The surface that the nanobody covered on the plasmid-related protein from Halomonas had three parts: a stretch of helix bearing two glutamates, a loop with an exposed proline and leucine, and strands on which a tyrosine and other hydrophobic residues lay among arginines. The structures and the changes in binding described here all came from computation, not from experiment.

The target had this sequence: MKDTKLSLEESLLNKYGPLLTMPQLADLLHRSPDGLRIALQSRQPYTEEINKAKLKIGRRVYFRASQIAELLNSDRLCGDRG

The starting nanobody had this one: QVKLQQSGGGLVQPGGSLRLSCAASESLSSFIAMGWYRQAPGNQRELVATIIKDGVTYYADSVKGRFTISRDNAKNTVYLQMNNLEPGDTAVYYCNLTRASDDGPPENYWGQGTQVTVSS

Computed backbone of the complex, before any changes:
């Protein structure tokens, strides 16, 4: 039997893989995908932290799951407007 | 048409080492993430190690310090070096390569799986 408690990082990586899509991140943050997309255009402390996890490939935007987990664990998402 | 050929599994004693290989039929540069998952009987498939196109890596807590993911772009091959193997590492190991898609969610390609057995 492996460890009975998974870290947030392991849970996200097992559920979504190493990269989150915009809809997946929006669901984690309790926002609509369009609402999150608009919010990430602002220069707020929490959006700047999230944008550091962004990986853009063509028209598609992904977010590194491990970095998002770190931000959620560290409570560095100041200005959460949940 | 993306084909992944795995090799390198087998039976090993506790404390031993194995190196898993996953050779892709296309350049590794066409993928945004590469990784290894494992599944033991009765368990869910779990991520073991991954490396993203930008070089960032992740390892499951249970394998940190013992397993190392790497790649050889010239050979289009992803590796998992597994050291200090324990009976709890016994599972079928799958490589996974992920490609971005303009038309939907990312595309995932899976190898055929290879058995790793660590005898007590």

Residues were numbered sequentially along each chain, with no antibody scheme applied. The binder's framework met the target helix at E10, L13 and N14. Of its three variable loops, CDR1 lay against target L19, I57 and Y62, CDR2 reached from the helix across P18 to R64, and CDR3 ran along T21, R60 and Y62. Each step made one mutation in the binder and was compared with the reference, the best design up to that point.

The first step was V56I, which added a carbon to a CDR2 valine that only grazed target R64. Predicted binding was essentially unchanged, and the starting design remained the reference. The isoleucine made the same glancing contact, so its extra bulk apparently found little to cover.

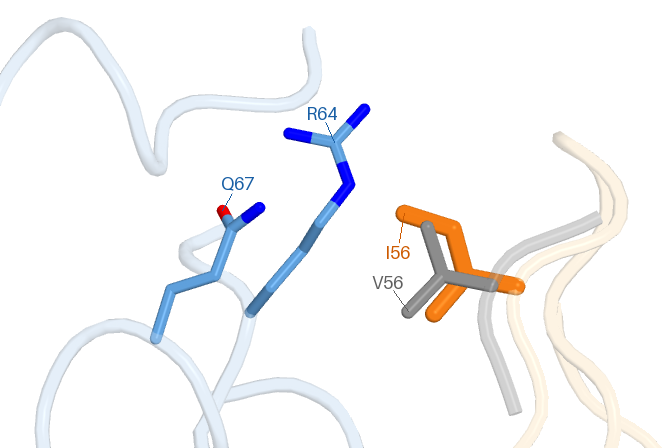
V56I is shown beside target R64 and Q67, with the old side chain in gray, the new one in orange and target residues in blue. Here and below, any dashes link polar atoms that lie close in one sampled model; the discussion ignores those that don't recur across predictions.

In CDR3, D102E lengthened an acidic residue that was joined to target R60 by a backbone hydrogen bond. The mutant came out level in the prediction and was not kept. Glutamate preserved the bond, as was reasonable for a main-chain interaction that need not depend on side-chain length.

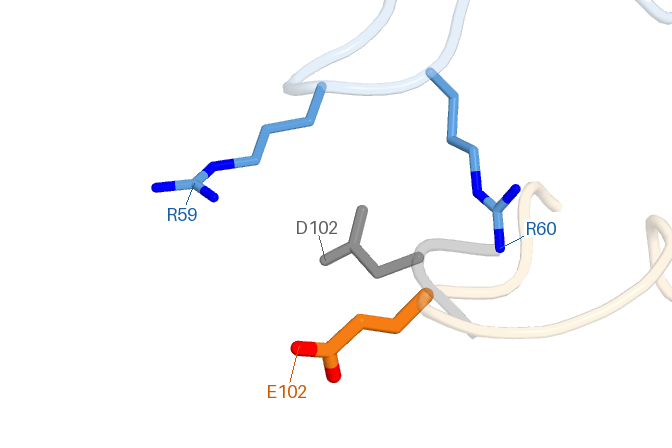
D102E is shown with target R59 and R60.

P106L replaced a CDR3 proline that rested against target T21 and Y62. This design was predicted to bind more tightly and became the reference. Leucine held both contacts and also reached target L19. The longer hydrocarbon chain probably buried more of the hydrophobic patch formed by L19 and Y62, although release of the proline's backbone constraint may have contributed.

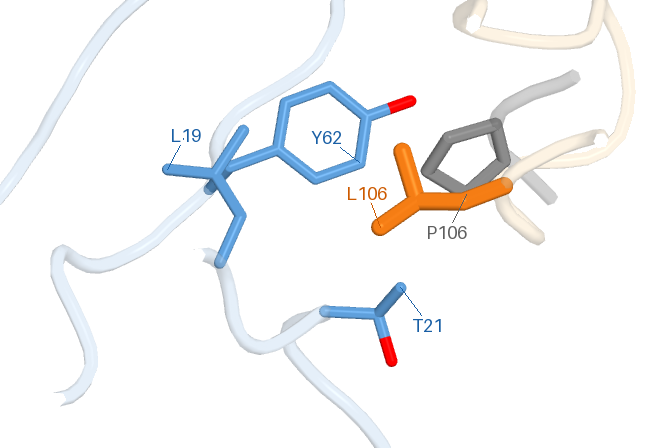
P106L is shown with target L19, T21 and Y62.

A33I enlarged a CDR1 alanine that lightly brushed target P18 and L19. The mutant underperformed in silico and was set aside. Isoleucine did pack against both residues, but contacts changed around it: binder I32 lost target L19, binder A100 lost target Y62, and binder Y58 exchanged target E9 for P18 and S66. Binder S101 gained a backbone hydrogen bond to target R60. The added bulk seemed to disturb more useful packing than it supplied.

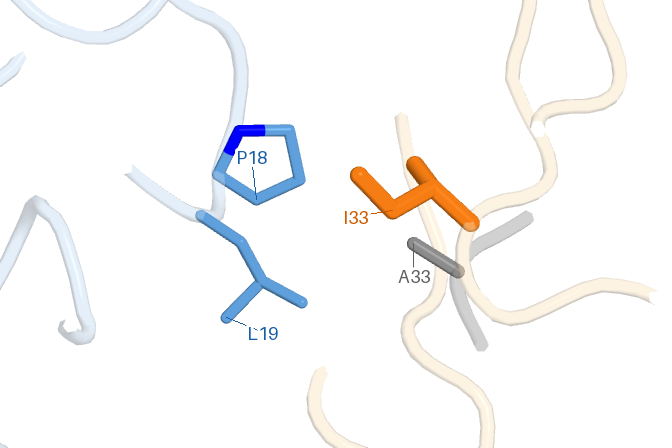
A33I is shown with target P18 and L19.

T50K put a long, positively charged side chain in place of a CDR2 threonine that sat against target P18. It came out far behind in the prediction and was discarded. No reliable binding arrangement emerged, so there were no new contacts to examine. A plausible explanation was that this spot over the proline ring could accommodate neither the length nor the charge of lysine.

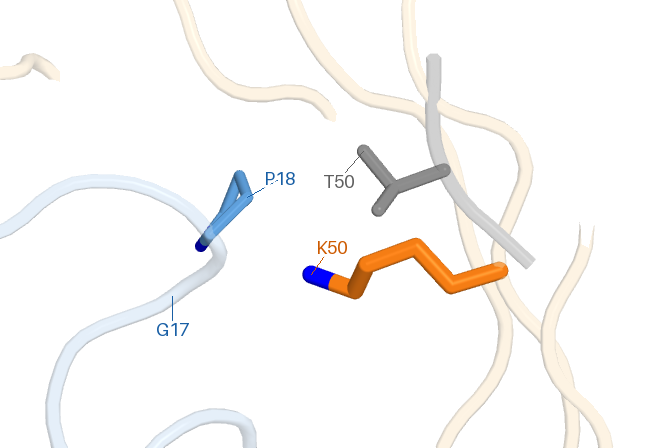
T50K is shown with target G17 and P18.

D54G removed the side chain of a CDR2 aspartate that, in the reference, touched target L55 and formed a salt bridge with R64. The resulting design was expected to be a weaker binder and was not retained. Glycine made no consistent contact, and the nanobody shifted on the target: binder T50 left P18, binder I52 left L19, and binder D61 moved away from the like charge of E10. The salt bridge had probably helped to hold CDR2 in position, and glycine's flexibility may have loosened the loop further.

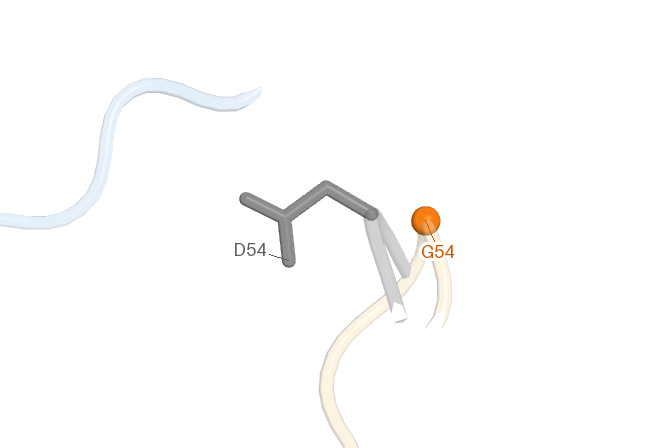
D54G is shown with the old binder laid onto the new pose and no target residue near enough to draw.

G104S gave a side chain to a CDR3 glycine that had a backbone hydrogen bond with target Y62. The two designs were about equal by the score, and the reference stood. Serine lacked that bond and only skimmed target R60, which suggested that the bond at this position contributed little on balance.

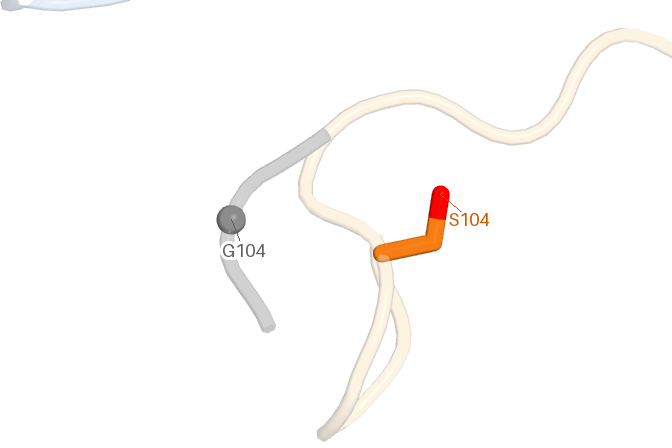
G104S is shown with the old binder superimposed on the new pose, without any target residue in drawing range.

Returning to CDR2, T50V exchanged the threonine on target P18 for a residue of nearly the same shape, with a methyl in place of the hydroxyl. The mutant was predicted to bind more weakly, so threonine stayed. Valine still lay against P18, and the contacts did not explain the loss. Together with the lysine result, it hinted that the position favored a side chain both small and polar.

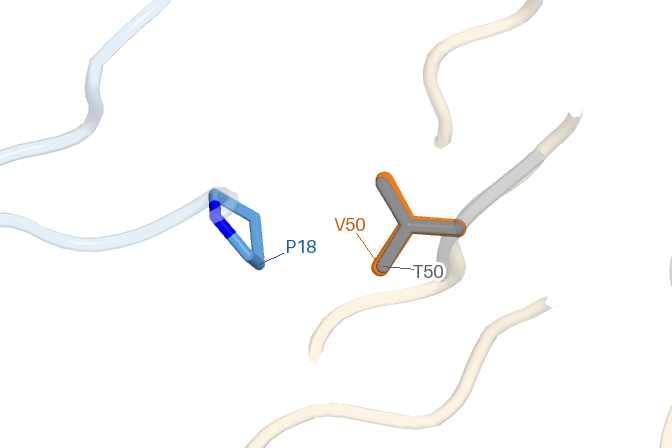
T50V is shown with target P18.

A33Q introduced a long, polar side chain at the CDR1 alanine on the edge of target P18 and L19. It was inferior by the score and was dropped. Glutamine settled against P18, while binder I52 lost its own contact with that proline. Since a hydrophobic and a polar replacement had each cost neighboring contacts, the likely limit at position 33 was space.

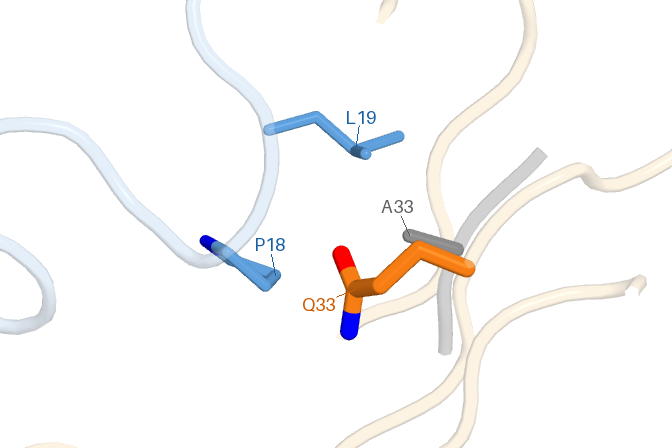
A33Q is shown with target P18 and L19.

I52Y placed an aromatic ring where a CDR2 isoleucine covered target P18 and L19. The design came out behind in the prediction and was not carried forward. Tyrosine itself was well engaged, keeping both contacts, adding target R64 and hydrogen bonding to the target backbone at P18 and A65. Binder A33, V56 and Y58 also gained contacts with target P18, R64 and S66, respectively. However, binder T50 lost P18 and binder Y58 lost E9. Making room for the ring may have cost more than the new interactions returned.

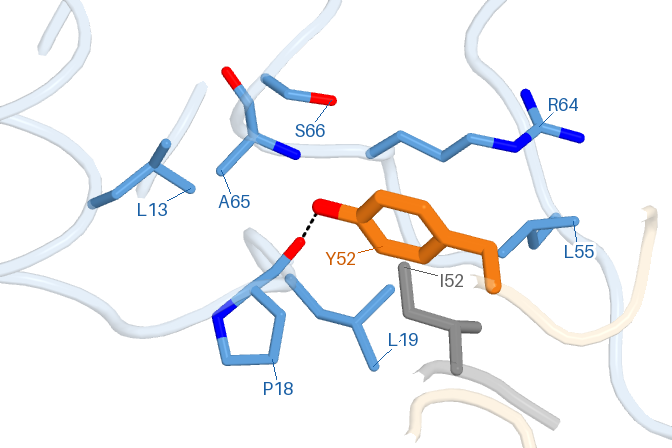
I52Y is shown among target residues including P18, L19, R64 and A65.

I32L moved the branch point of a CDR1 side chain nestled against target L19, I57 and Y62. The prediction showed no appreciable change, and isoleucine was retained. Leucine covered the same residues, while binder E46 came close to the similarly charged target E10. The hydrophobic patch appeared to accept either isomer.

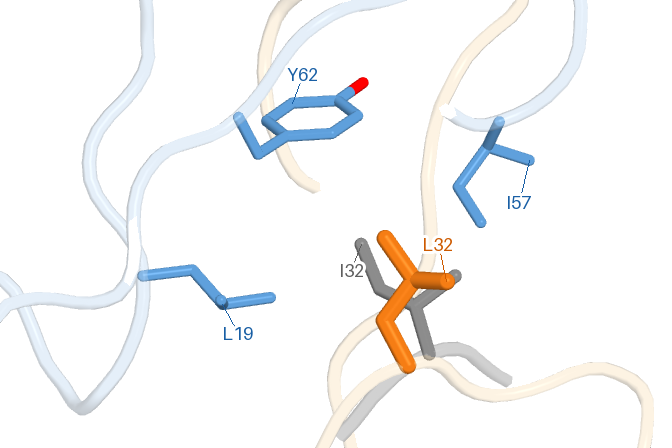
I32L is shown with target L19, I57 and Y62.

P105G substituted glycine for a CDR3 proline that made only marginal contact with target T21 and Y62. The mutant outperformed the reference in silico and replaced it, now carrying both P105G and P106L. Glycine formed a backbone hydrogen bond with Y62, and binder S101 gained one with target R60. Proline restricts the main chain and has no amide hydrogen to donate, so its removal probably let the loop pair more closely with the target strand.

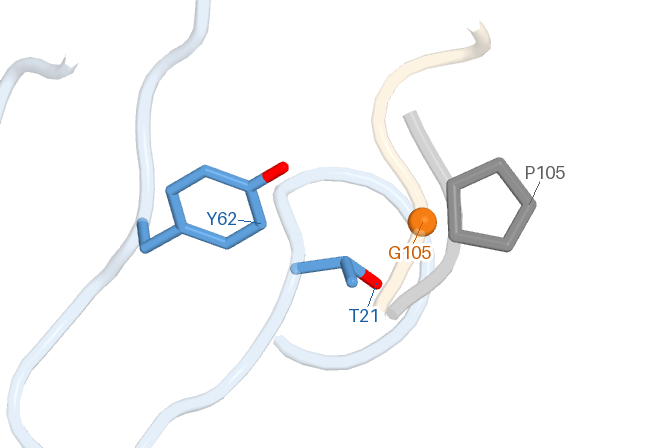
P105G is shown with target T21 and Y62.

Y58N shortened a CDR2 tyrosine that leaned on E9 and L13 of the target helix. Predicted binding held about steady, and the mutation was not adopted. Asparagine kept L13, gave up E9 and made a hydrogen bond to target S66. The new polar contact may have offset the loss of the ring's packing.

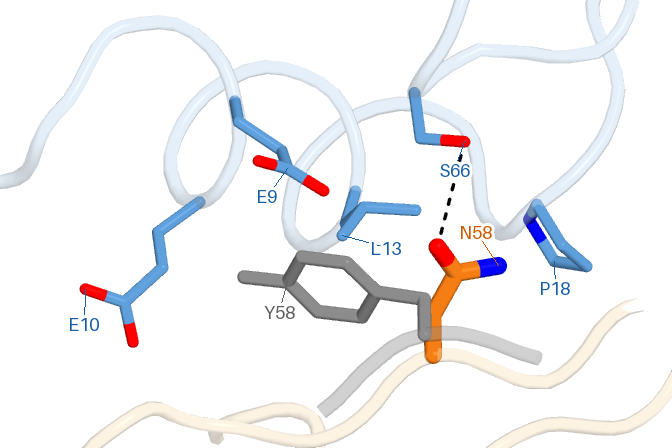
Y58N is shown with target E9, E10, L13, P18 and S66.

Y58E replaced the same tyrosine, lying on target E9 and L13, with an acidic residue. This mutant was expected to be a weaker binder, and the reference was unchanged. Glutamate touched target S66 and hydrogen bonded to it, but it lost L13 and brought a negative charge near E9. Because asparagine had reached S66 without penalty, repulsion and the missing leucine contact were the likelier causes.

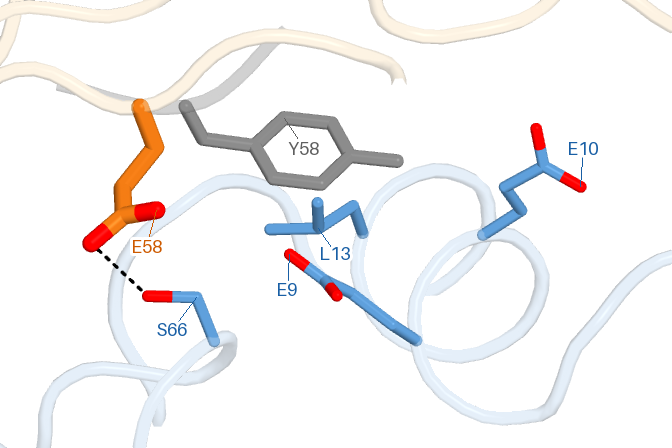
Y58E is shown with target E9, E10, L13 and S66.

S101D added a negative charge at a CDR3 serine linked to target R60 by a backbone hydrogen bond. It performed on a par with the reference in silico and was left out. Aspartate maintained the bond but formed no salt bridge with the arginine, so the charge apparently went unused.

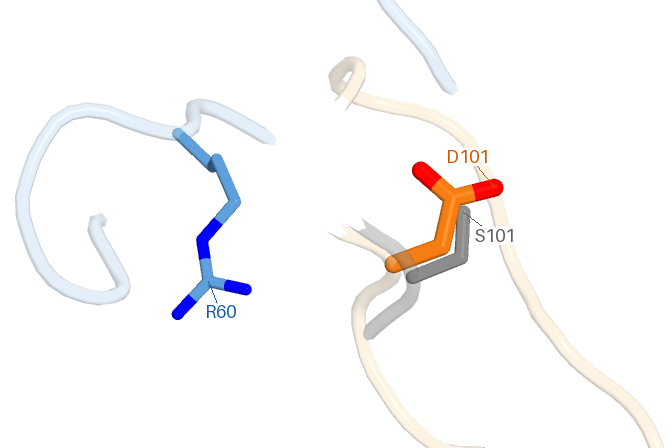
S101D is shown with target R60.

Y58H put a smaller aromatic ring in place of the CDR2 tyrosine against target E9 and L13. The prediction hardly distinguished the two, and tyrosine stayed. Histidine preserved both contacts, consistent with a position that accepted various largely uncharged residues so long as they reached L13.

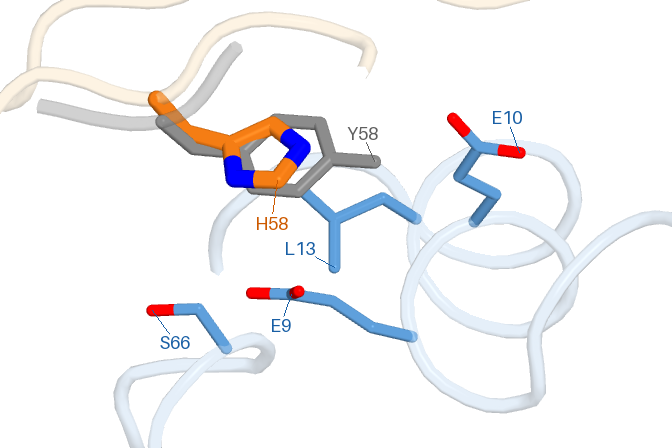
Y58H is shown with target E9, E10, L13 and S66.

T98I changed a CDR3 threonine that had no persistent contact with the target. The mutant was predicted to bind more tightly and became the reference. Isoleucine reached target P18, probably burying more of the proline's nonpolar ring. Unlike the larger residues tried at positions 33 and 52, it did so with no sign of displacing a neighbor.

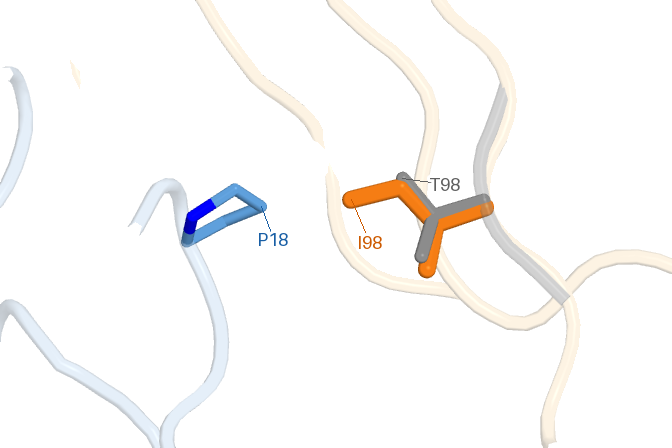
T98I is shown with target P18.

The best design overall thus combined T98I, P105G and P106L, all in CDR3. It came out far ahead of the starting nanobody in the prediction, and its interface was modelled with confidence.

Its sequence was: QVKLQQSGGGLVQPGGSLRLSCAASESLSSFIAMGWYRQAPGNQRELVATIIKDGVTYYADSVKGRFTISRDNAKNTVYLQMNNLEPGDTAVYYCNLIRASDDGGLENYWGQGTQVTVSS

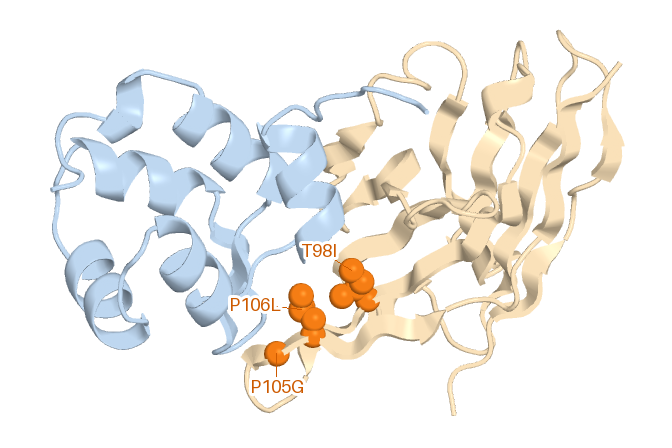
The whole final complex is shown with the target in pale blue, the binder in pale orange and the side chains that differ from the start as orange spheres.

The predictions favored a binder that covered the target's hydrophobic center with aliphatic side chains: isoleucine or leucine at 32 against target L19, I57 and Y62, isoleucine at 52 and 98 around target P18, and leucine at 106 across target L19, T21 and Y62. They also favored backbone pairing of CDR3 with the target strand, with glycine at 105 bonded to Y62 and binder A100 and S101 bonded to R60. In the final model, binder D54 and D102 formed salt bridges with target R64 and R60, respectively, while framework L47 and D61, which were never varied, held the helix alongside an uncharged residue at binder position 58.

The changes to avoid, by the same predictions, were enlarging binder A33 or I52 in the crowded space around target P18, replacing the small, polar T50, removing the side chain of D54, and placing an acid at 58 beside target E9. Added contacts were favored chiefly where they left the surrounding interface intact.